Client: The target is a DUF695 domain-containing protein: MRAYLPVTAEEISNFMFTESMECGPLYAPTIKFLTANNDMDDEQGEYILSMLAADEALEMRTNPAGPAFILALEVTDSQIAEHGENFINLLENARWEDVHCAFLVSPDGEELTWFATQEISQSLPQWLAT

The starting nanobody, numbered sequentially, is: QLQLVESGGGLVQAGGSLRLSCTASGSTNPMGWFRQGPGKEREFVAVISRDGGSAYYVDSVKGRFTISRDNAKNTLYLQMNSLKSEDTAVYYCAAWVVTGRILRTYWGKGTRVTVSS

Modelled complex:
């Protein structure tokens, strides 16, 4: 299950270093979310969930004129403590090994730029400087 | 770039109906409707897949609103029935386009819907 976690650049930095992060709810394509509207298309679900995560990430910024950030995690059912309407809670801390990609959210919220996990370390100094 | 033009807004009595249209200037993409009520943040209303086969609605409009599309005309529709005063808003058409590693949201200028009691 792919889950979307709104984060700050500082949280990404700490998460990469410690490989573990205590986090709140992650936006996720739960059964309730997918069946609420006649078997939502995976592409639709991804766009809605990533946009919801982006909206929260924009509110979390220390610089409200700067970009925001999302991590996409791949998690298994054994890692999930709770399934909400469009979110999950984890049993334990999020693990860096489960991070699959990141999205940079433009300051106006209109563009999400995809980065592979291995690209995050190269970009992080720039992200921290904003 | 992709241009979106909404139409069909207006003044309607509570319990009435309106049909909104949005014409896109380009190829078919996942599309949706958002709305912004007076003094409120823009909120999600409905989304439809590229082929029109799947739709998702916010809970407050389920059973009252129907999203549909005509890909031959590049046109998105929102049929709004059993309208309530809380449905009063500017309604925006949105489309999502992926180019390389960028997901971009395009917005129309909006069409105003006013529901009077």
């Amino acid at each position: 299950m792919r889950a979307y976690l709104p984060v700050t650049a500082e949280e990404i930095s700490n998460f990469m270093f410690t490989e573990s992060m205590e986090c709140g709810p992650l936006y996720a394509p739960t059964i309730k979310f997918l069946t609420a509207n006649n078997d939502m298309d995976d592409e639709q679900g991804e766009y809605i969930l990533s946009m919801l995560a982006a909206d929260e990430a924009l509110e979390m910024r220390t610089n409200p004129a700067g970009p925001a950030f999302i991590l996409a995690l791949e998690v298994t059912d054994s890692q999930i403590a709770e399934h909400g309407e469009n979110f999950i809670n984890l049993l334990e801390n999020a693990r860096w090994e489960d991070v699959h990609c990141a999205f940079l959210v433009s300051p106006d919220g209109e563009e999400l730029t995809w980065f592979a996990t291995q690209e995050i370390s190269q970009s992080l100094p720039q992200w921290l400087a904003t | 770039q992709l241009q979106l033009v909404e139409s069909g807004g207006g003044l309607v009595q509570a319990g009435g109906s309106l049909r909104l249209s949005c014409t896109a200037s380009g190829s078919t993409n996942p599309m949706g409707w958002f709305r912004q009520g007076p003094g409120k943040e823009r909120e999600f209303v409905a989304v439809i897949s590229r082929d029109g086969g799947s739709a998702y609605y916010v809970d407050s409009v389920k059973g009252r609103f129907t999203i549909s599309r005509d890909n031959a005309k590049n046109t998105l529709y929102l049929q709004m029935n059993s309208l309530k005063s809380e449905d009063t808003a500017v309604y925006y058409c949105a489309a999502w386009v992926v180019t390389g590693r960028i997901l971009r949201t395009y917005w129309g200028k909006g069409t105003r819907v006013t529901v009077s009691s």

Consultant: All structures and effects on binding here are computed predictions, not measurements.

Client: Is the binder variant with glutamate in place of Ile48, histidine in place of Arg50, valine in place of Leu103 and tyrosine in place of Thr105 a downgrade?

Consultant: No, it is predicted to be a lateral move. Tyr105 adds hydrogen bonds to target Tyr47 and Ser50 and packing against target Met51 and Leu112, but Arg50's salt bridge to target Glu43 disappears. Gains and losses may cancel. The starting design remains the reference, on which variants are built.

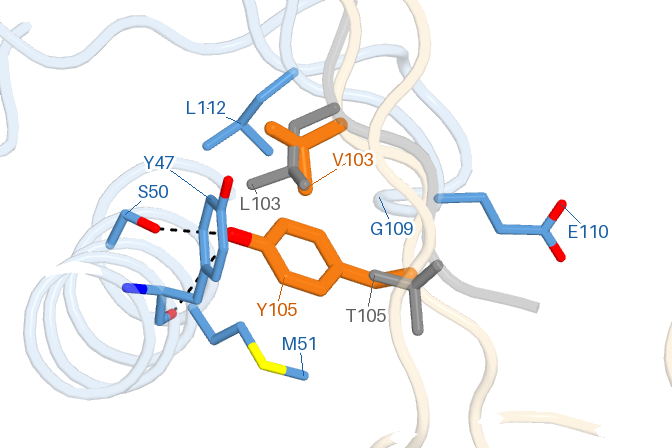
Tyrosine in place of Thr105 and valine in place of Leu103, old side chains gray and new orange, with target residues including Tyr47 and Leu112 blue. The close-ups each come from a single predicted structure, whose polar contacts are dashed; the discussion ignores those that don't recur across predictions.

Client: Does threonine in place of Val98 make the association less stable?

Consultant: Yes, the modelled association is less stable. Val98 rests against target Tyr47, and the variant has no reliable placement, suggesting that a hydroxyl suits this hydrophobic contact poorly.

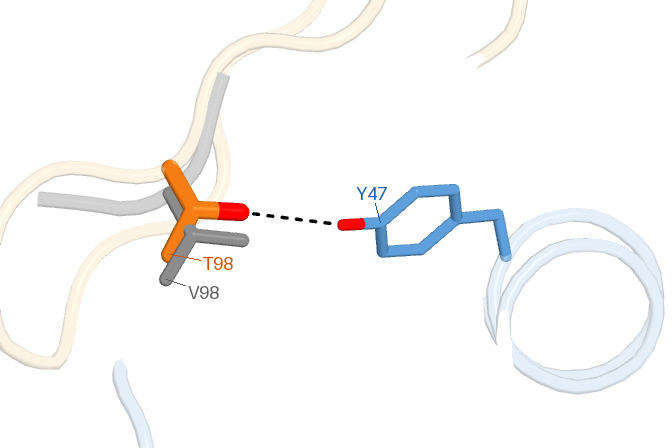
Threonine in place of Val98, beside target Tyr47.

Client: What does aspartate in place of Thr105 do to binding strength?

Consultant: Predicted strength decreases. Thr105 pairs its backbone with target Glu110, whereas the variant's pose is uncertain. Aspartate may be repelled by target Glu110 and Glu111.

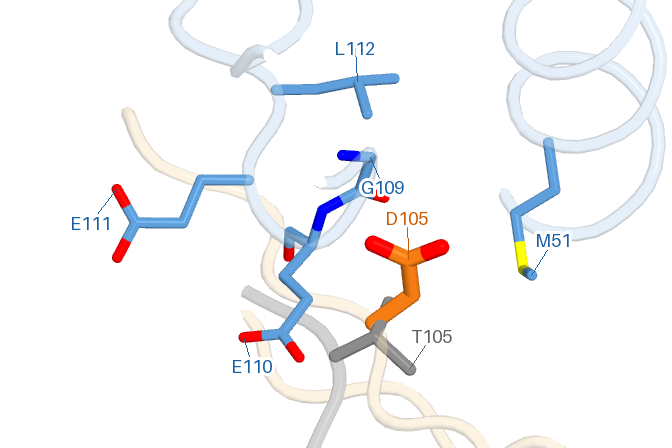
Aspartate in place of Thr105, near target Glu110 and Glu111.

Client: Is binding gained or reduced with tryptophan in place of Tyr56?

Consultant: Gained, in the prediction, and this becomes the reference. Tryptophan keeps the contacts with target Asn37 and Met40 but loses target Phe33, so its contacts do not readily explain the gain.

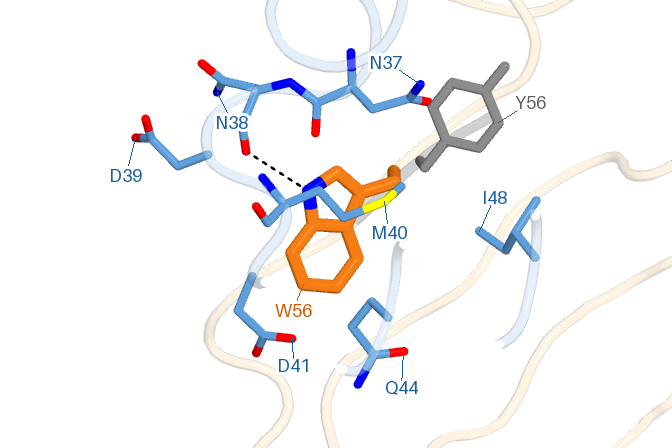
Tryptophan in place of Tyr56, near target Asn37 and Met40.

Client: Does affinity improve with aspartate in place of Asn29, glutamate in place of Arg50, tyrosine in place of Trp56 and isoleucine in place of Leu103?

Consultant: No, predicted affinity drops. Binder positions 29 and 50 have no lasting target contact before or after, and 103 keeps its partners. Tyr56 trades target Asn37 for Phe33 and Ala36. Undoing the tryptophan or adding negative charge against an acidic target could be responsible, but neither is isolated here.

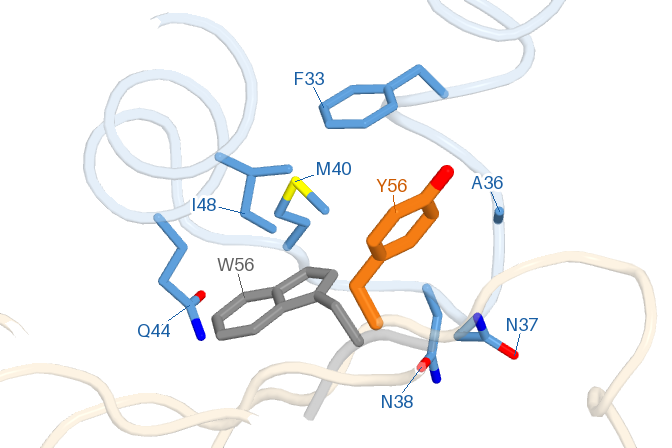
Tyrosine in place of Trp56, near target Phe33, Ala36 and Met40.

Client: Are alanine in place of Pro30, threonine in place of Ala55, methionine in place of Trp56 and phenylalanine in place of Trp96 likely to harm binding?

Consultant: No, together they are predicted to help, and all four enter the reference. Trp96 touches only Tyr47 of the target, while Phe96 also reaches Ile48 and Met51 on the same helix. Met56 moves to target Leu34, Ala30 keeps target Tyr47, and Thr55 only grazes the surface. A better fit against the helix is plausible, though no single substitution can take the credit.

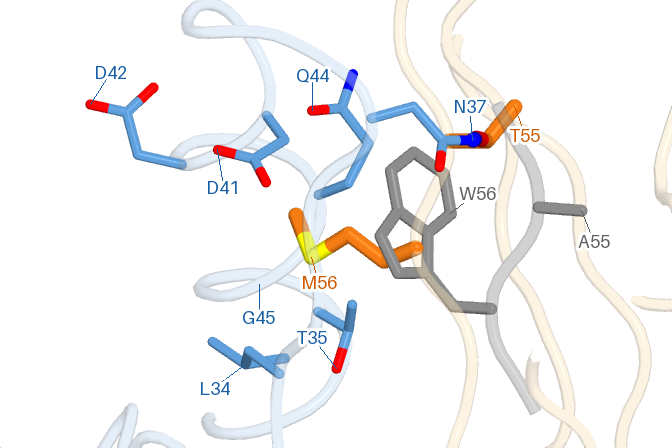
Methionine in place of Trp56 and threonine in place of Ala55, near target Leu34 and Asn37.

Client: Should glycine in place of Leu103 be considered a downgrade?

Consultant: Yes, a large predicted downgrade. Leu103 lies against target Tyr47 and pairs its backbone with Leu112, on a target strand. With glycine, no dependable pose emerges, probably because the packing is gone and the backbone is looser.

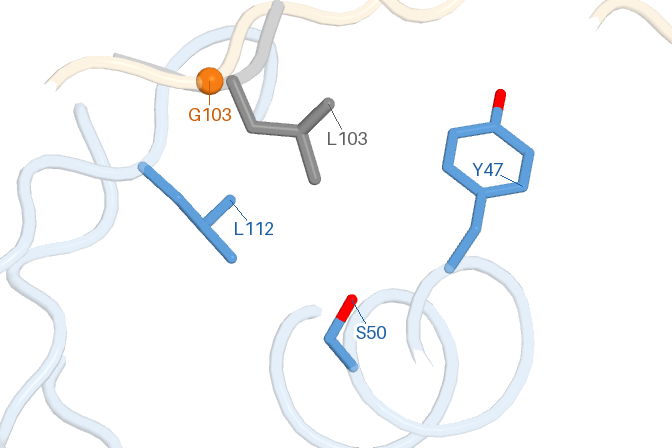
Glycine in place of Leu103, near target Tyr47 and Leu112.

Client: Does phenylalanine in place of Leu103 destabilize the association?

Consultant: Yes, it is computed to be far less stable. The binder cannot be placed with confidence. Hydrophobicity alone seems insufficient, and the ring may not fit leucine's space between target Tyr47 and Leu112.

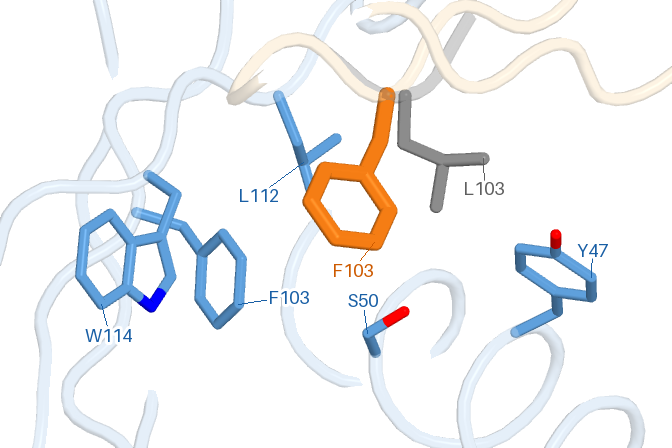
Phenylalanine in place of Leu103, near target Tyr47, Leu112 and Trp114.

Client: What is the impact of leucine in place of Phe96?

Consultant: Predicted binding strength falls sharply. Leucine keeps target Tyr47 but loses Ile48 and Met51, and binder Ala30 and Val98 also lose their hold on that tyrosine. Leucine is apparently too small to span the patch.

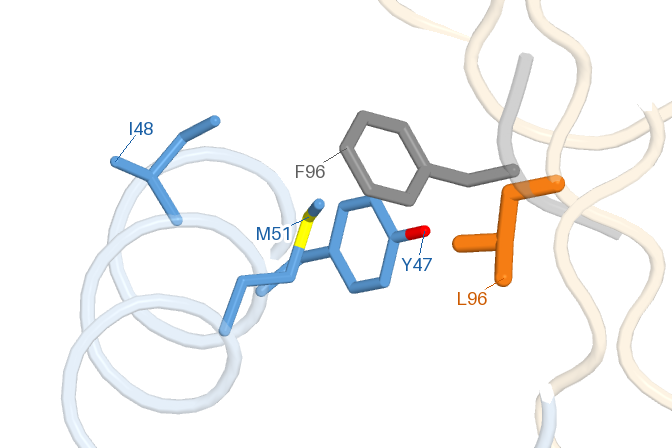
Leucine in place of Phe96, facing target Tyr47, Ile48 and Met51.

Client: Is binding gained or reduced with tyrosine in place of Met56?

Consultant: Greatly reduced, in the model. Tyrosine leaves target Leu34 for Phe33, Asn37 and Met40. More partners need not mean a better fit, and flexible methionine may settle where a rigid ring cannot.

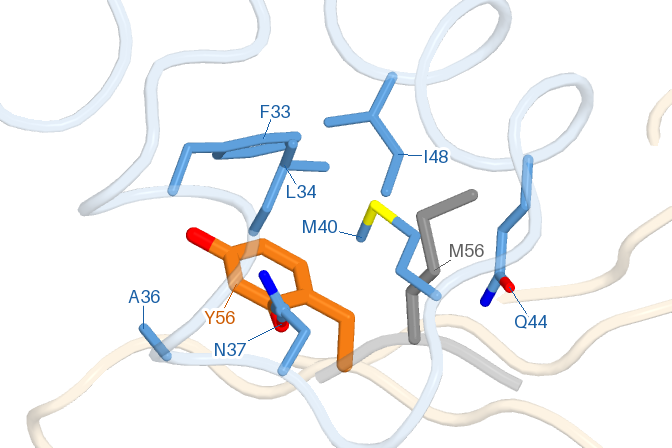
Tyrosine in place of Met56, near target Phe33, Leu34, Asn37 and Met40.

Client: Does aspartate in place of Val47 improve affinity?

Consultant: No, expected affinity drops. Aspartate adds a hydrogen bond to target Gln44, but both it and binder Phe96 lose contact with target Ile48. A charge probably sits badly beside that hydrophobic residue.

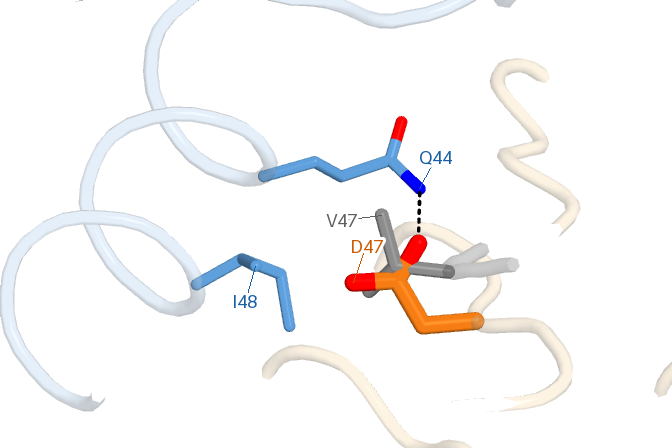
Aspartate in place of Val47, beside target Gln44 and Ile48.

Client: Is it likely harmful to put arginine in place of Gly53, tyrosine in place of Met56, tryptophan in place of Phe96 and threonine in place of Ile102?

Consultant: Yes, the prediction points to harm. Tyr56 swaps target Leu34 for Asn37 and Met40, Trp96 loses target Ile48 and Met51, and Thr102 loses target Thr113. Arg53 finds no steady partner. The blame cannot be divided among them.

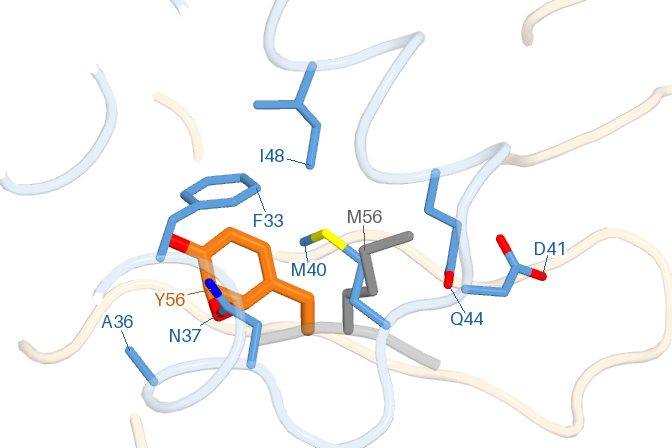
Tyrosine in place of Met56, near target Asn37 and Met40.

Client: Is valine in place of Ile102 a downgrade from the reference?

Consultant: No, it is essentially a lateral move in the prediction, and the reference keeps isoleucine. Both side chains lie against target Glu111 and Thr113, so the extra carbon appears dispensable.

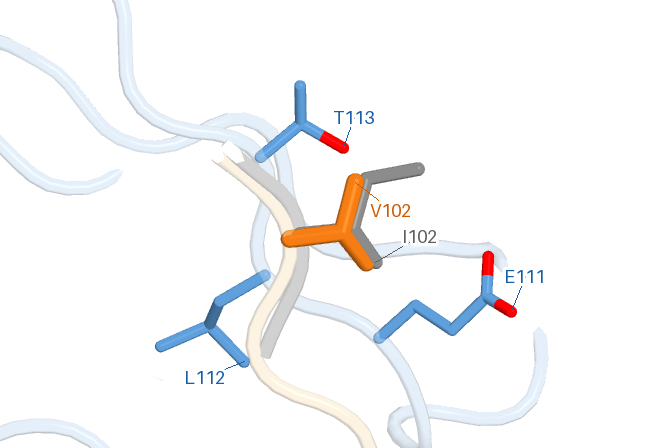
Valine in place of Ile102, beside target Glu111 and Thr113.

Client: Does valine in place of Phe96 make the association less stable?

Consultant: Yes, much less stable as modelled, with no trustworthy pose. Valine presumably cannot cover target Tyr47, Ile48 and Met51 as the ring does, which agrees with the leucine result.

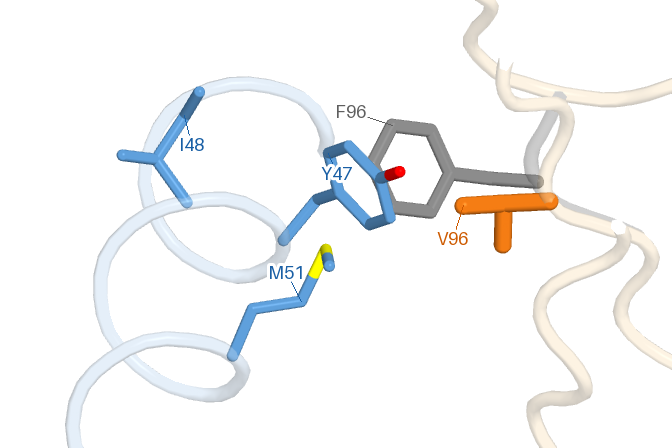
Valine in place of Phe96, near target Tyr47, Ile48 and Met51.

Client: How does glycine in place of Ile102 affect binding strength?

Consultant: Computed strength decreases greatly, and the binder's position becomes uncertain. Glycine has no side chain to lay across target Glu111 and Thr113. Isoleucine and valine also favor an extended backbone, which may support pairing with this strand.

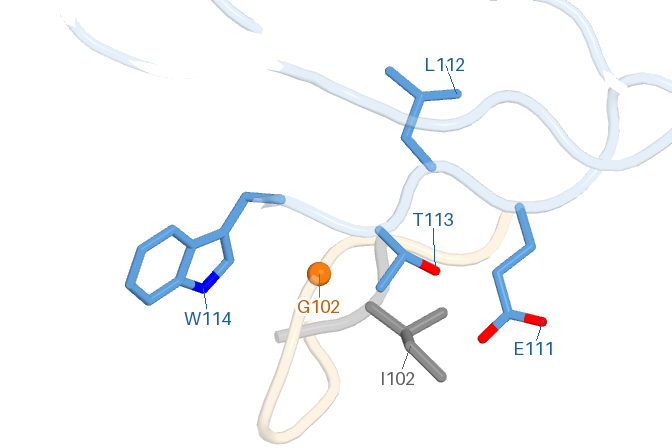
Glycine in place of Ile102, near target Glu111 and Thr113.

Client: Is binding gained or reduced with isoleucine in place of Leu103?

Consultant: Gained, by a large predicted margin, and this becomes the reference. Isoleucine keeps the same packing with target Tyr47 and backbone bond to target Leu112, so local contacts do not explain it. Elsewhere, binder Phe44 gains target Leu34, and binder Gly53 and Thr55 gain hydrogen bonds to target Asn37. Branching near the backbone may steady the loop and help seat the binder. The same substitution appears in an earlier losing combination, so its companions or that background may mask the benefit.

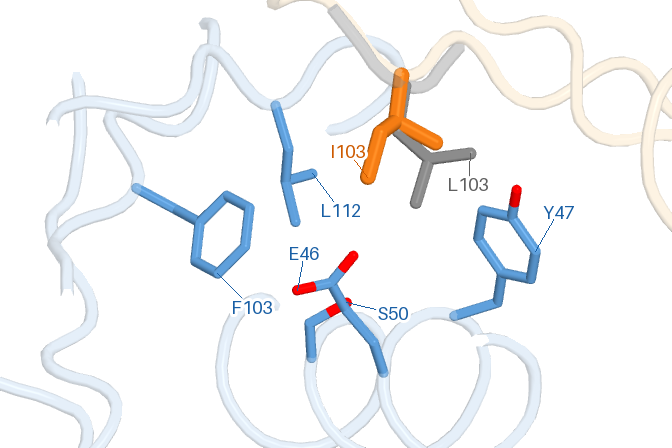
Isoleucine in place of Leu103, near target Tyr47 and Leu112.

Client: Which design is best overall?

Consultant: This reference, which is predicted to bind far better than the start. It carries Ala30, Thr55, Met56, Phe96 and Ile103: QLQLVESGGGLVQAGGSLRLSCTASGSTNAMGWFRQGPGKEREFVAVISRDGGSTMYVDSVKGRFTISRDNAKNTLYLQMNSLKSEDTAVYYCAAFVVTGRIIRTYWGKGTRVTVSS

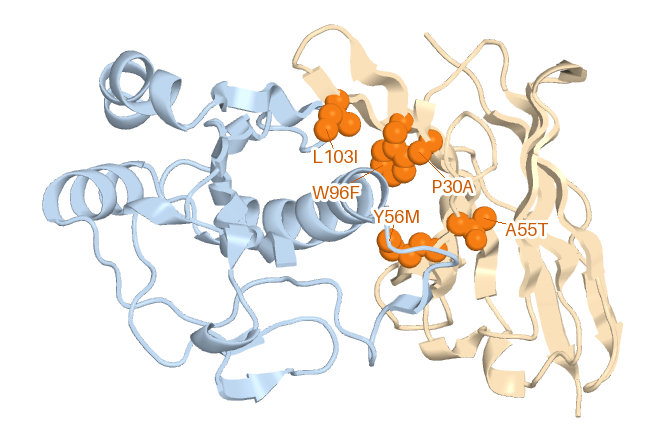
The final complex, with the target pale blue, the binder pale orange and side chains that differ from the start as orange spheres.

Client: What does this target want from a binder?

Consultant: The predictions favor hydrophobic cover for the target helix bearing Tyr47, Ile48 and Met51, with phenylalanine at binder position 96 and valines at 47 and 98.

They also favor backbone pairing of binder residues 101 to 105 along target Glu110 to Trp114. That stretch does best with isoleucine or valine at 102 and isoleucine at 103. Binder Arg101 and Arg104 add salt bridges to target glutamates, though no variant tests them. Near target Leu34 and Asn37, the preference is for methionine at binder position 56, with hydrogen bonds from the neighboring backbone.

In the binder, the predictions argue against glycine at 102 or 103, phenylalanine at 103, smaller aliphatic residues at 96, tyrosine at 56, threonine at 98, and aspartate at 47 or 105.